The target was a DUF4363 domain-containing protein from a Pyrinomonadaceae bacterium: MKKLLLPIALLSCLAFAGCSKDAEIESFITEFETVTQTMTSKIESGDAEGAKKVFDEKKESLKASWDGIKGARGFQVSEESKKKLMASVTKNVTALSGAVMKGAMKGGNANDMKSLLKEYQDIFKM

The starting design was a 76-residue minibinder: EEEEEEEEEDIFEWYDKKKAKIIKKNSDDLFDDFFDLIEKIRKSKVSPEAKEKVEEKAAEDGAELFKQKMIKDILA

This is the structural model for those sequences.
């Protein structure tokens, strides 16, 4: 009685609250865009060291935010939030990687640019 | 001065071959390999105009490859 009812009730609450991950996705998108666009702008202006500083200051917060949403499944996330996340990632990663590639070619410090982008990518692989 | 055009074609062919090998390998080291390719372009002895054109091509290709990797990681 109480053993069976309690697990079922908990599952129902989790399923009903599944779309609450949409708010966490919105929060991630906001921080992700702020960090990525700031890094991109600094690299485009020739300030690779400043871009690394921004990333280093924000990487733990960004990783924690990603960890909170990366395991979310379909019932926890609306289709709209998924599309918004994908659009944001597509746009901002393209801009950042483009800036990094050009910076590596023009600034001549390809190892620092490579390391920065690899650390950035590693947030999302875990 | 006219030799610049021949070097342009050689570096584009060389670049396309190297890019194709990196893509075919499709390893977790793909981005490391691509950055090594970028460094070789930057150190090449071709004309500044040829170098700039190959760099623009490489920057666009690298950004696309990285985007595809990121999207795959996010979808997995």
């Amino acid at each position: 009685m109480k053993k069976l009812l309690l697990p079922i009730a908990l599952l129902s609450c989790l399923a009903f609250a599944g779309c609450s991950k949409d708010a966490e996705i919105e929060s991630f998108i906001t921080e992700f865009e702020t960090v990525t666009q700031t890094m991109t702008s600094k690299i485009e202006s020739g300030d690779a060291e400043g871009a690394k500083k921004v990333f280093d200051e924000k990487k733990e917060s960004l990783k924690a935010s990603w960890d909170g949403i990366k395991g979310a499944r379909g019932f926890q996330v609306s289709e709209e939030s998924k599309k918004k996340l994908m659009a944001s990632v597509t746009k901002n990663v393209t801009a950042l990687s483009g800036a990094v590639m050009k910076g590596a070619m023009k600034g001549g410090n390809a190892n620092d640019m490579k390391s920065l982008l690899k650390e950035y990518q590693d947030i999302f692989k875990m | 001065e006219e030799e610049e055009e021949e070097e342009e074609e050689d570096i584009f062919e060389w670049y396309d071959k190297k890019k194709a090998k990196i893509i075919k390998k499709n390893s977790d080291d793909l981005f490391d390999d691509f950055f090594d390719l970028i460094e070789k372009i930057r150190k090449s002895k071709v004309s500044p105009e040829a170098k700039e054109k190959v760099e623009e091509k490489a920057a666009e290709d690298g950004a696309e490859l990285f985007k595809q990797k990121m999207i795959k990681d996010i979808l997995a």

The site was a helical face of the target, with a hydrophobic strip running from Met86 and Val89, past Val93, Phe124 and Leu117, to Met101 and Met105. Target Lys114 and Lys118 lined one edge. Binder helix 3 lay along the strip, while helix 2 supplied Phe31, Asp32 and Phe35 near target Met101 and the lysines. All structures and binding effects here came from computation, not experiment.

## Mutant 1

Binder Phe35 went to His, Met70 to Tyr and Ile71 to Gln. Phe35 had rested on target Met101, Met113, Lys114 and Leu117, and Met70 on Val93, Tyr120, Gln121 and Phe124, while Ile71 had grazed Thr90. The mutant was predicted to bind far less avidly than the start, which remained the working design. No reliable pose emerged, perhaps because polar groups had entered both hydrophobic patches.

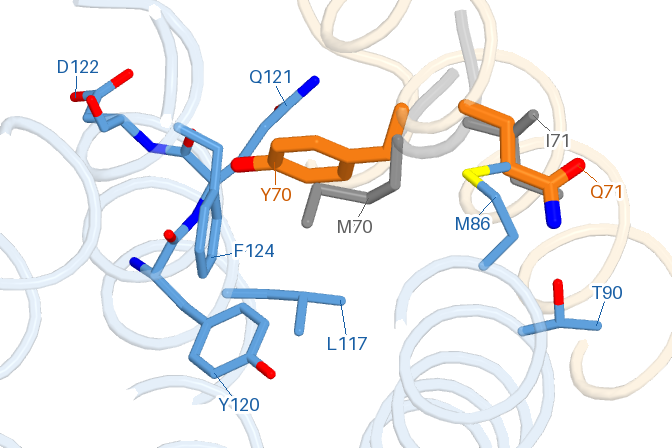
Met70 to Tyr and Ile71 to Gln, overlaid on the earlier pose near target Thr90, Tyr120 and Phe124, with old side chains gray, new ones orange and target residues blue. Throughout, dashed lines are the polar contacts of just the one model drawn; some don't hold up in repeat predictions, and the text doesn't count them.

## Mutant 2

Binder Phe66 went to Tyr and Met70 to Leu. Both had touched target Val93, Tyr120 and Gln121, with Phe66 also reaching Ser97 and Leu117. The variant was a better binder in the model and became the working design. Tyr66 kept the ring's contacts and added hydrogen bonds to the target backbone at Leu117 and Gln121, while Leu70 stayed on the hydrophobic patch. The new hydroxyl plausibly helped, though neither swap was tested alone.

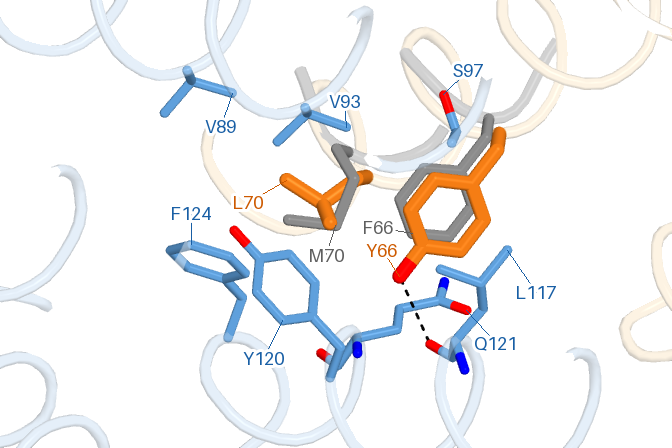
Phe66 to Tyr and Met70 to Leu beside target Val93, Leu117, Gln121 and Phe124.

## Mutant 3

Binder Phe35 went to Gln and Lys67 to Met. Phe35 had sat among target Met101, Ala104, Ala110, Met113 and Lys114, and Lys67 against Thr90. Relative to the working design, predicted binding deteriorated sharply, and the swaps were dropped. The binder could not be placed with confidence. A polar amide probably made a poor substitute for the ring in that largely nonpolar pocket.

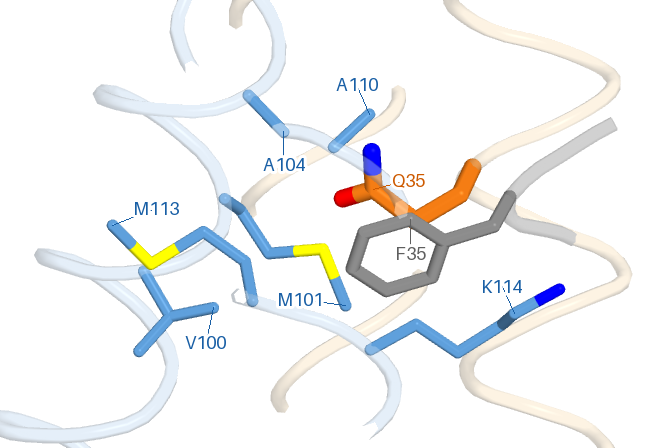
Phe35 to Gln, overlaid on the earlier pose among target Met101, Ala104 and Met113.

## Mutant 4

Binder Gly62, which had only brushed target Met101, went to Phe. Put simply, the swap was expected to make the binder stick less tightly, and it was not kept. Phe62 did lean on Met101, but binder Phe35 lost target Met101 and Met113, and binder Asp32 lost its salt bridge to Lys118. The added ring seemed to compete for surface already in use.

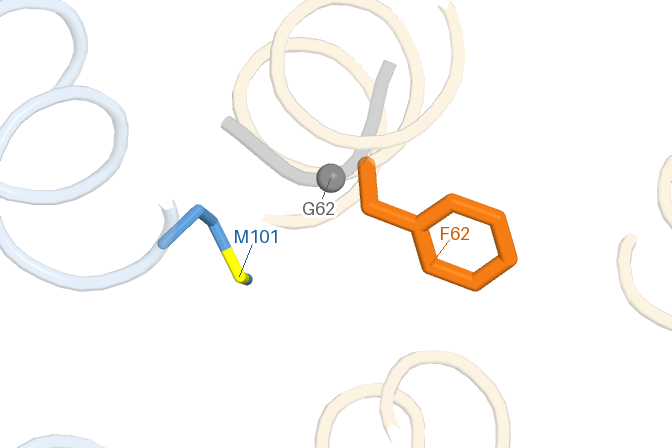
Gly62 to Phe next to target Met101.

## Mutant 5

Binder Phe35 went to Leu, Gly62 to Tyr and Lys69 to Ala. Phe35 had filled its pocket, whereas the others had skimmed target Met101 and Gln121, respectively. The mutant was predicted to bind less avidly than the working design and was set aside. Leu35 reached only target Ala110, Tyr62 hardly met Met101, and Ala69 made no lasting contact. Leucine may have been too small for the pocket.

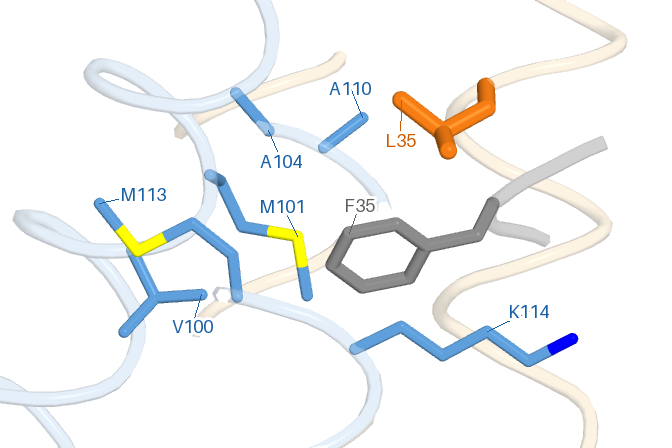
Phe35 to Leu amid target Met101, Ala110 and Met113.

## Mutant 6

Binder Asp32 and Phe35 both went to Trp, and Leu70 to Asp. Asp32 had paired with target Lys114 and Lys118 beside the pocket holding Phe35, and Leu70 had covered Val93, Tyr120 and Phe124. As modelled, the variant was a far worse binder, and it was discarded. It gave no dependable pose. Lost salt bridges, crowding at 35 and a buried charge at 70 were all possible causes.

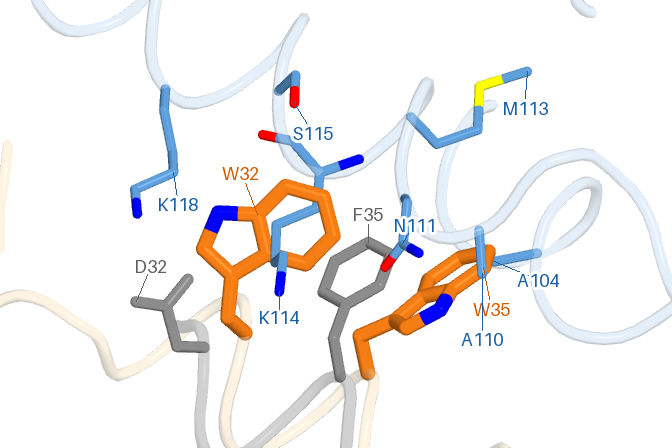
Phe35 to Trp and Asp32 to Trp, overlaid on the earlier pose near target Met113, Lys114 and Lys118.

## Mutant 7

Binder Glu55 went to Ser, Ala59 to Phe and Lys67 to Asp. They had touched target Met105, Met101 and Thr90, respectively. Computed binding deteriorated greatly, so the working design stood. Ser55 lost contact, Phe59 spread over target Met101, Ala104 and Met105, and Asp67 hydrogen-bonded to Ser97. Binder Arg42 and Ala63 lost their hydrogen bonds to the target, suggesting that the large ring or the new acid had disturbed the fit.

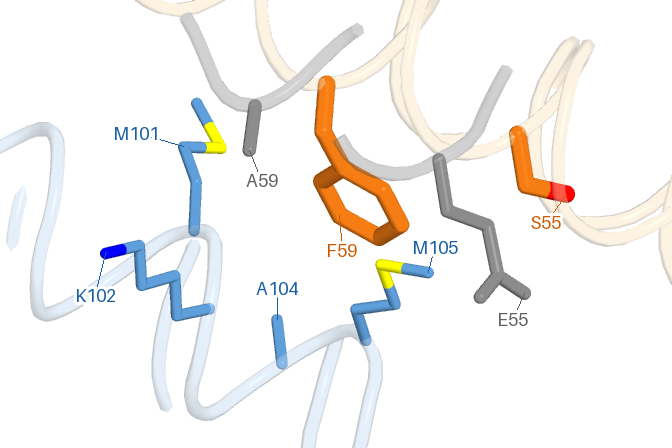
Ala59 to Phe and Glu55 to Ser by target Met101, Ala104 and Met105.

## Mutant 8

Binder Phe35 went to Tyr and Leu70 to Phe. They had occupied the patches around target Met101 and Val93, respectively. In short, the swaps were predicted to loosen binding, and neither was retained. Phe70 reached further, to target Phe32 and Val89, but Tyr35 lost Met101 and binder Tyr66 lost target Tyr120. The larger side chains apparently gained surface at the expense of existing packing.

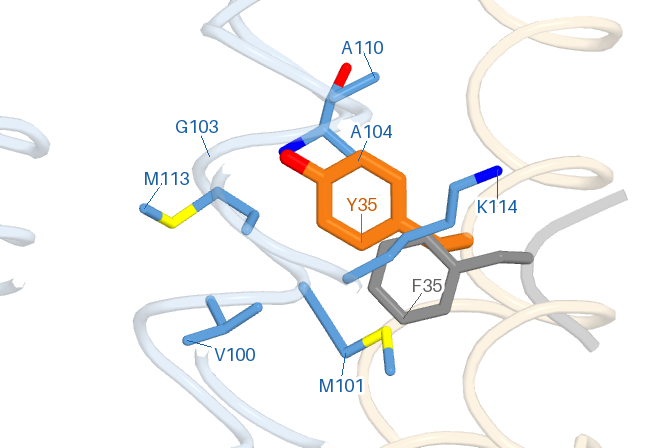
Phe35 to Tyr among target Val100, Met101, Ala104 and Met113.

## Mutant 9

Binder Arg42 went to Lys and Tyr66 back to Phe. Both had hydrogen-bonded to the target backbone, Arg42 at Met105 and Tyr66 at Leu117 and Gln121. The mutant was expected to bind far less avidly than the working design and was dropped. Lys42 bonded to the backbone of target Ala104 instead. Phe66 lost the hydrogen bonds and its packing against Ser97 and Leu117, again suggesting a role for the hydroxyl, although Lys42 may have contributed.

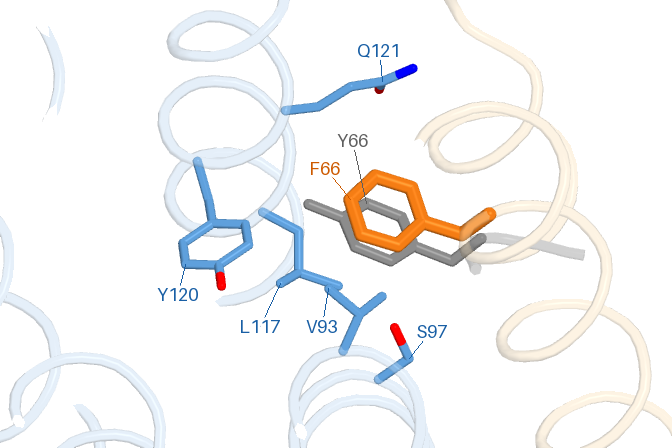
Tyr66 to Phe near target Ser97, Leu117 and Gln121.

## Mutant 10

Binder Phe31 went to Ile and Leu75 to Phe. Phe31 had lain on target Met101 and Leu117, while Leu75 had lacked a stable partner. The variant was a better predicted binder, and both swaps were carried forward. Ile31 touched target Lys118, and Phe75 settled onto Leu85, Met86 and Val89. Covering this end of the strip was a likely benefit, though not separable from the change at 31.

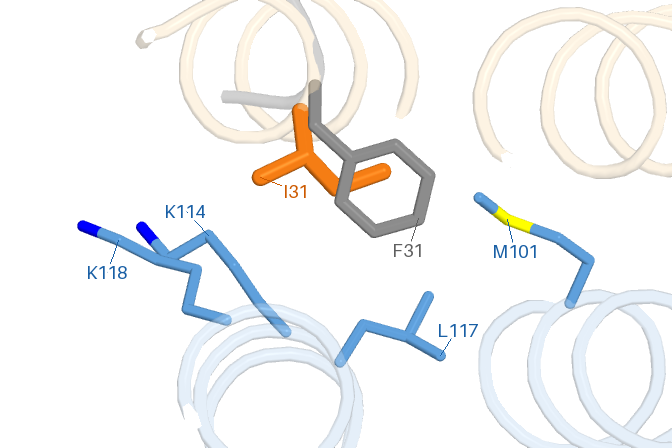
Phe31 to Ile beside target Met101, Leu117 and Lys118.

## Mutant 11

Binder Glu55, which had rested against target Met105, went to Lys. Relative to the working design, computed binding improved, and Lys55 was kept. It hydrogen-bonded to the Met105 backbone as binder Arg42 let go of it, and binder Asp29 gained a salt bridge with target Lys118. Unlike glutamate, lysine can donate a hydrogen bond to a backbone carbonyl, which may explain the gain.

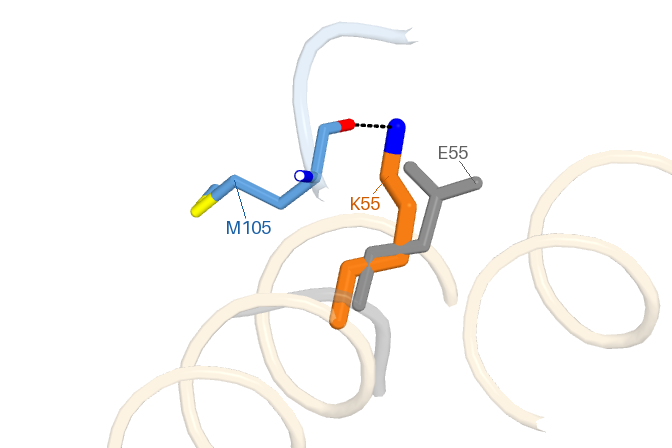
Glu55 to Lys at target Met105.

## Mutant 12

Binder Ala63 went to Ser and Ile71 to Val. Ala63 had nestled against target Ser97 and Met101, and Ile71 against Val89 and Thr90. Put simply, the modelled binder stuck less tightly, and the working design stayed. Ser63 hydrogen-bonded to target Ser97 and the backbone of Thr94 and Gly98 but left Met101, while Val71 lost Val89. The new bonds perhaps failed to repay the cost of stripping water from a hydroxyl.

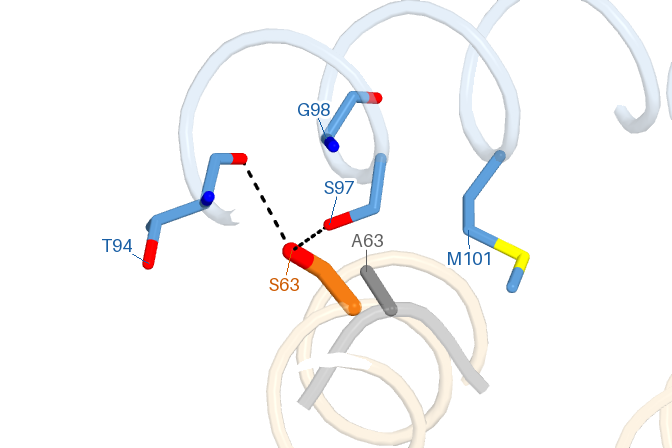
Ala63 to Ser facing target Thr94, Ser97, Gly98 and Met101.

## Mutant 13

Binder Lys55, which had bonded to the backbone of target Met105, went to Tyr. The mutant was predicted to bind less avidly than the working design, so lysine remained. Tyr55 lay against Met105 without that hydrogen bond, much as glutamate had, and binder Asp29 lost its salt bridge. Packing alone seemed worth less here than a flexible, positively charged donor.

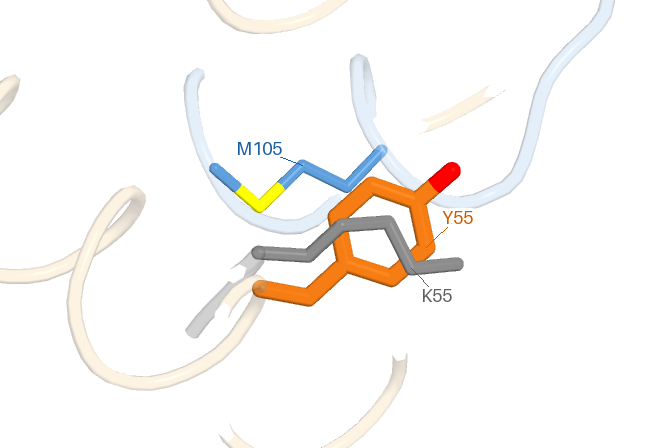
Lys55 to Tyr at target Met105.

## Mutant 14

Binder Asp32 went to Tyr, Glu52 to Lys and Ile71 to Val. Asp32 had touched target Lys114 and formed a salt bridge with Lys118, Glu52 had grazed Met105, and Ile71 had met Val89 and Thr90. The variant was a better binder by computation and became the working design. Tyr32 lay along those target lysines, Lys52 had no steady partner, and Val71 kept only Thr90. A ring can pack against lysine's hydrocarbon stem, but the contacts did not clearly explain the gain.

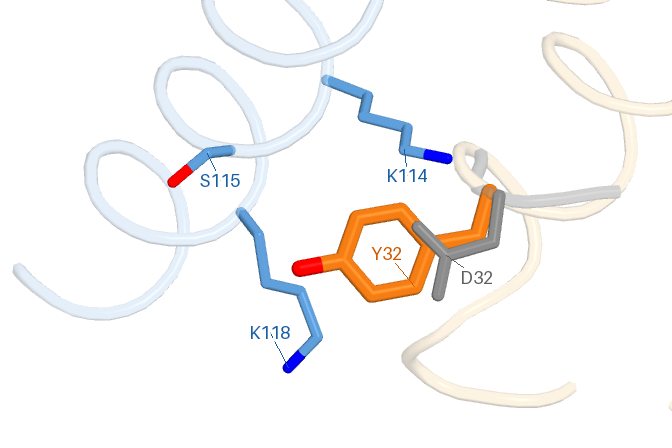
Asp32 to Tyr alongside target Lys114 and Lys118.

## Mutant 15

Binder Asp36 went to Gln and Val71 to Arg. Asp36 had scarcely reached target Lys114, and Val71 had sat on Thr90. Predicted binding deteriorated steeply against the working design, and both swaps were discarded. Gln36 made no lasting contact, and Arg71 touched target Met86 instead of Thr90. A bulky cation on the hydrophobic strip, or the loss of an acid near the target lysines, could have been responsible.

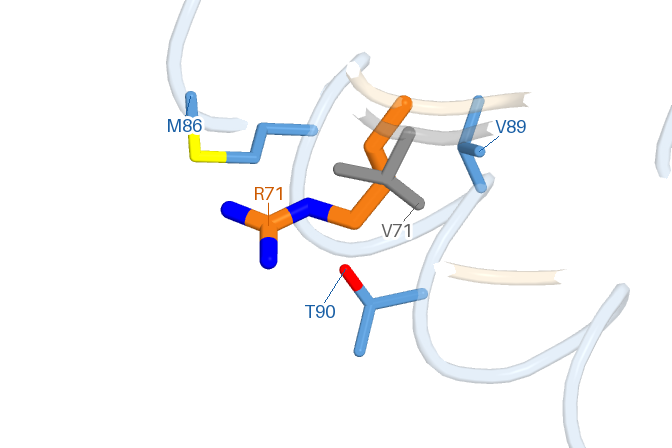
Val71 to Arg near target Met86, Val89 and Thr90.

## Mutant 16

Binder Ala63 and Lys67 both went to Ser. Ala63 had contacted target Ser97 and Met101, and Lys67 had lain across Val93 and Thr94. In plain terms, the binder was expected to stick less tightly, and the swaps were left behind. Ser63 again traded Met101 for hydrogen bonds, and Ser67 bonded to target Thr94. This second setback with Ser63 suggested a preference for alanine, though serine was never tried alone.

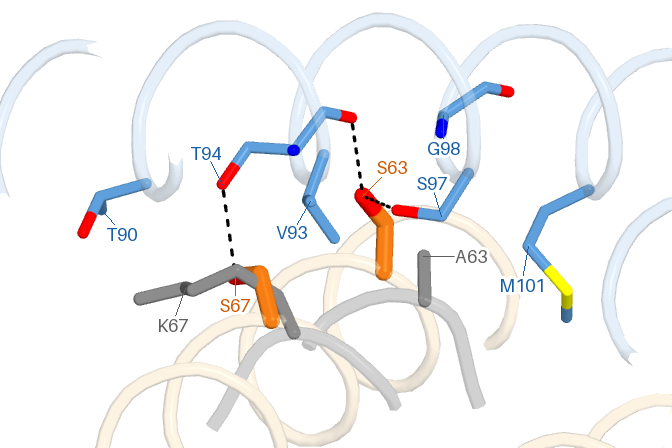
Ala63 to Ser and Lys67 to Ser opposite target Val93, Thr94, Ser97 and Met101.

## Mutant 17

Binder Tyr32 went back to Asp and Gly62 to Ile. Tyr32 had leaned on target Lys114 and Lys118, and Gly62 had brushed Met101. The mutant was predicted to bind about as well as the working design, which was left unchanged. Asp32 formed salt bridges with those lysines, and Ile62 met target Met101, but binder Asp29 lost Lys118 and binder Ile31 lost Met101. Gains and losses may have cancelled.

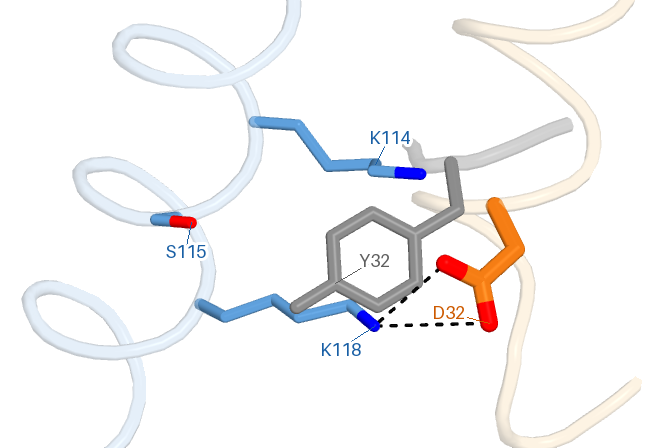
Tyr32 to Asp beside target Lys114 and Lys118.

## Mutant 18

Binder Ile31 went to Met and Glu56 to Val. Ile31 had touched target Met101 and Leu117, and Glu56 had touched Met105. The variant was a worse binder than the working design in the model and was not adopted. The new residues met the same partners as the old, so the contacts left the decline unexplained.

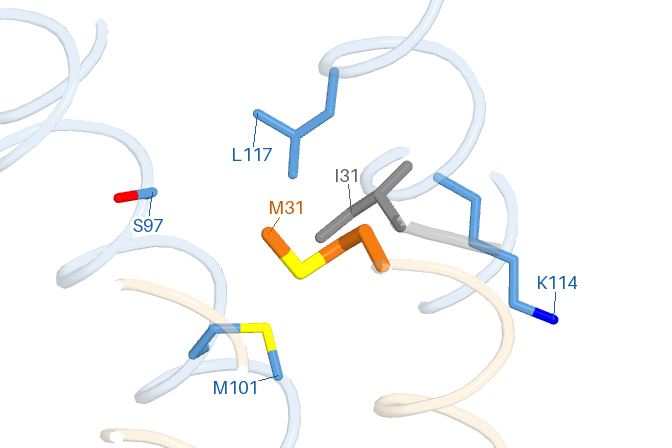
Ile31 to Met near target Met101 and Leu117.

## The final design

The best design overall was mutant 14: EEEEEEEEEDIFEWYDKKKAKIIKKNSDDLIYDFFDLIEKIRKSKVSPEAKKKVKEKAAEDGAELYKQKLVKDIFA

It carried Phe31 to Ile, Asp32 to Tyr, Glu52 to Lys, Glu55 to Lys, Phe66 to Tyr, Met70 to Leu, Ile71 to Val and Leu75 to Phe. Its predicted binding was far better than that of the start, and its interface was modelled with confidence.

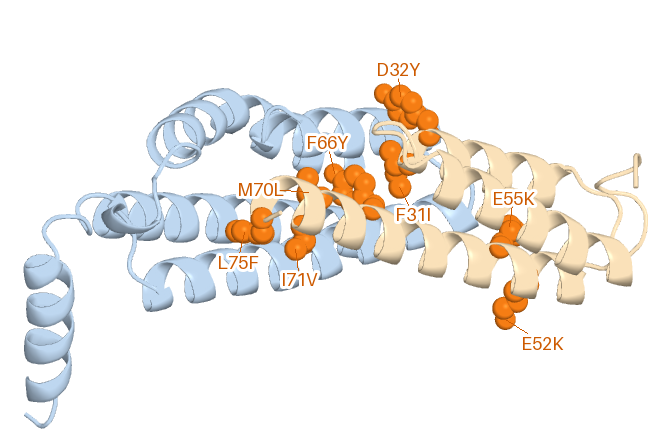
The final complex, with the target pale blue, the binder pale orange and side chains that differ from the start as orange spheres.

## What the target wanted

The predictions favored hydrophobic coverage of the whole strip. Binder Phe35 filled the pocket around target Met101, Ala104 and Met113, and every mutant replacing it fared worse, although each carried other swaps. Toward the opposite end, the favored design placed Leu70 on target Val93 and Phe124, Ile74 on target Trp66, and Phe75 on Leu85, Met86 and Val89. It had aliphatic residues at binder positions 31 and 71.

The predictions also favored donors able to reach the target backbone: binder Tyr66 near Leu117 and binder Lys55 near Met105. Lys55 was the only gain isolated by a single swap, though its bond was not among the final design's contacts. At binder position 32, either Tyr or Asp appeared to suit the target lysines.

Where helix 3 ran close to target Ser97 and Met101, the predictions favored keeping binder Ala59, Gly62 and Ala63, with Ile62 tolerated in one combination. They argued against Phe at 62 and, less certainly because the swaps came in groups, against Tyr at 62, Phe at 59, Ser at 63, and polar or charged residues at 35, 70 and 71. New contacts often brought no predicted benefit when established ones were lost along the way.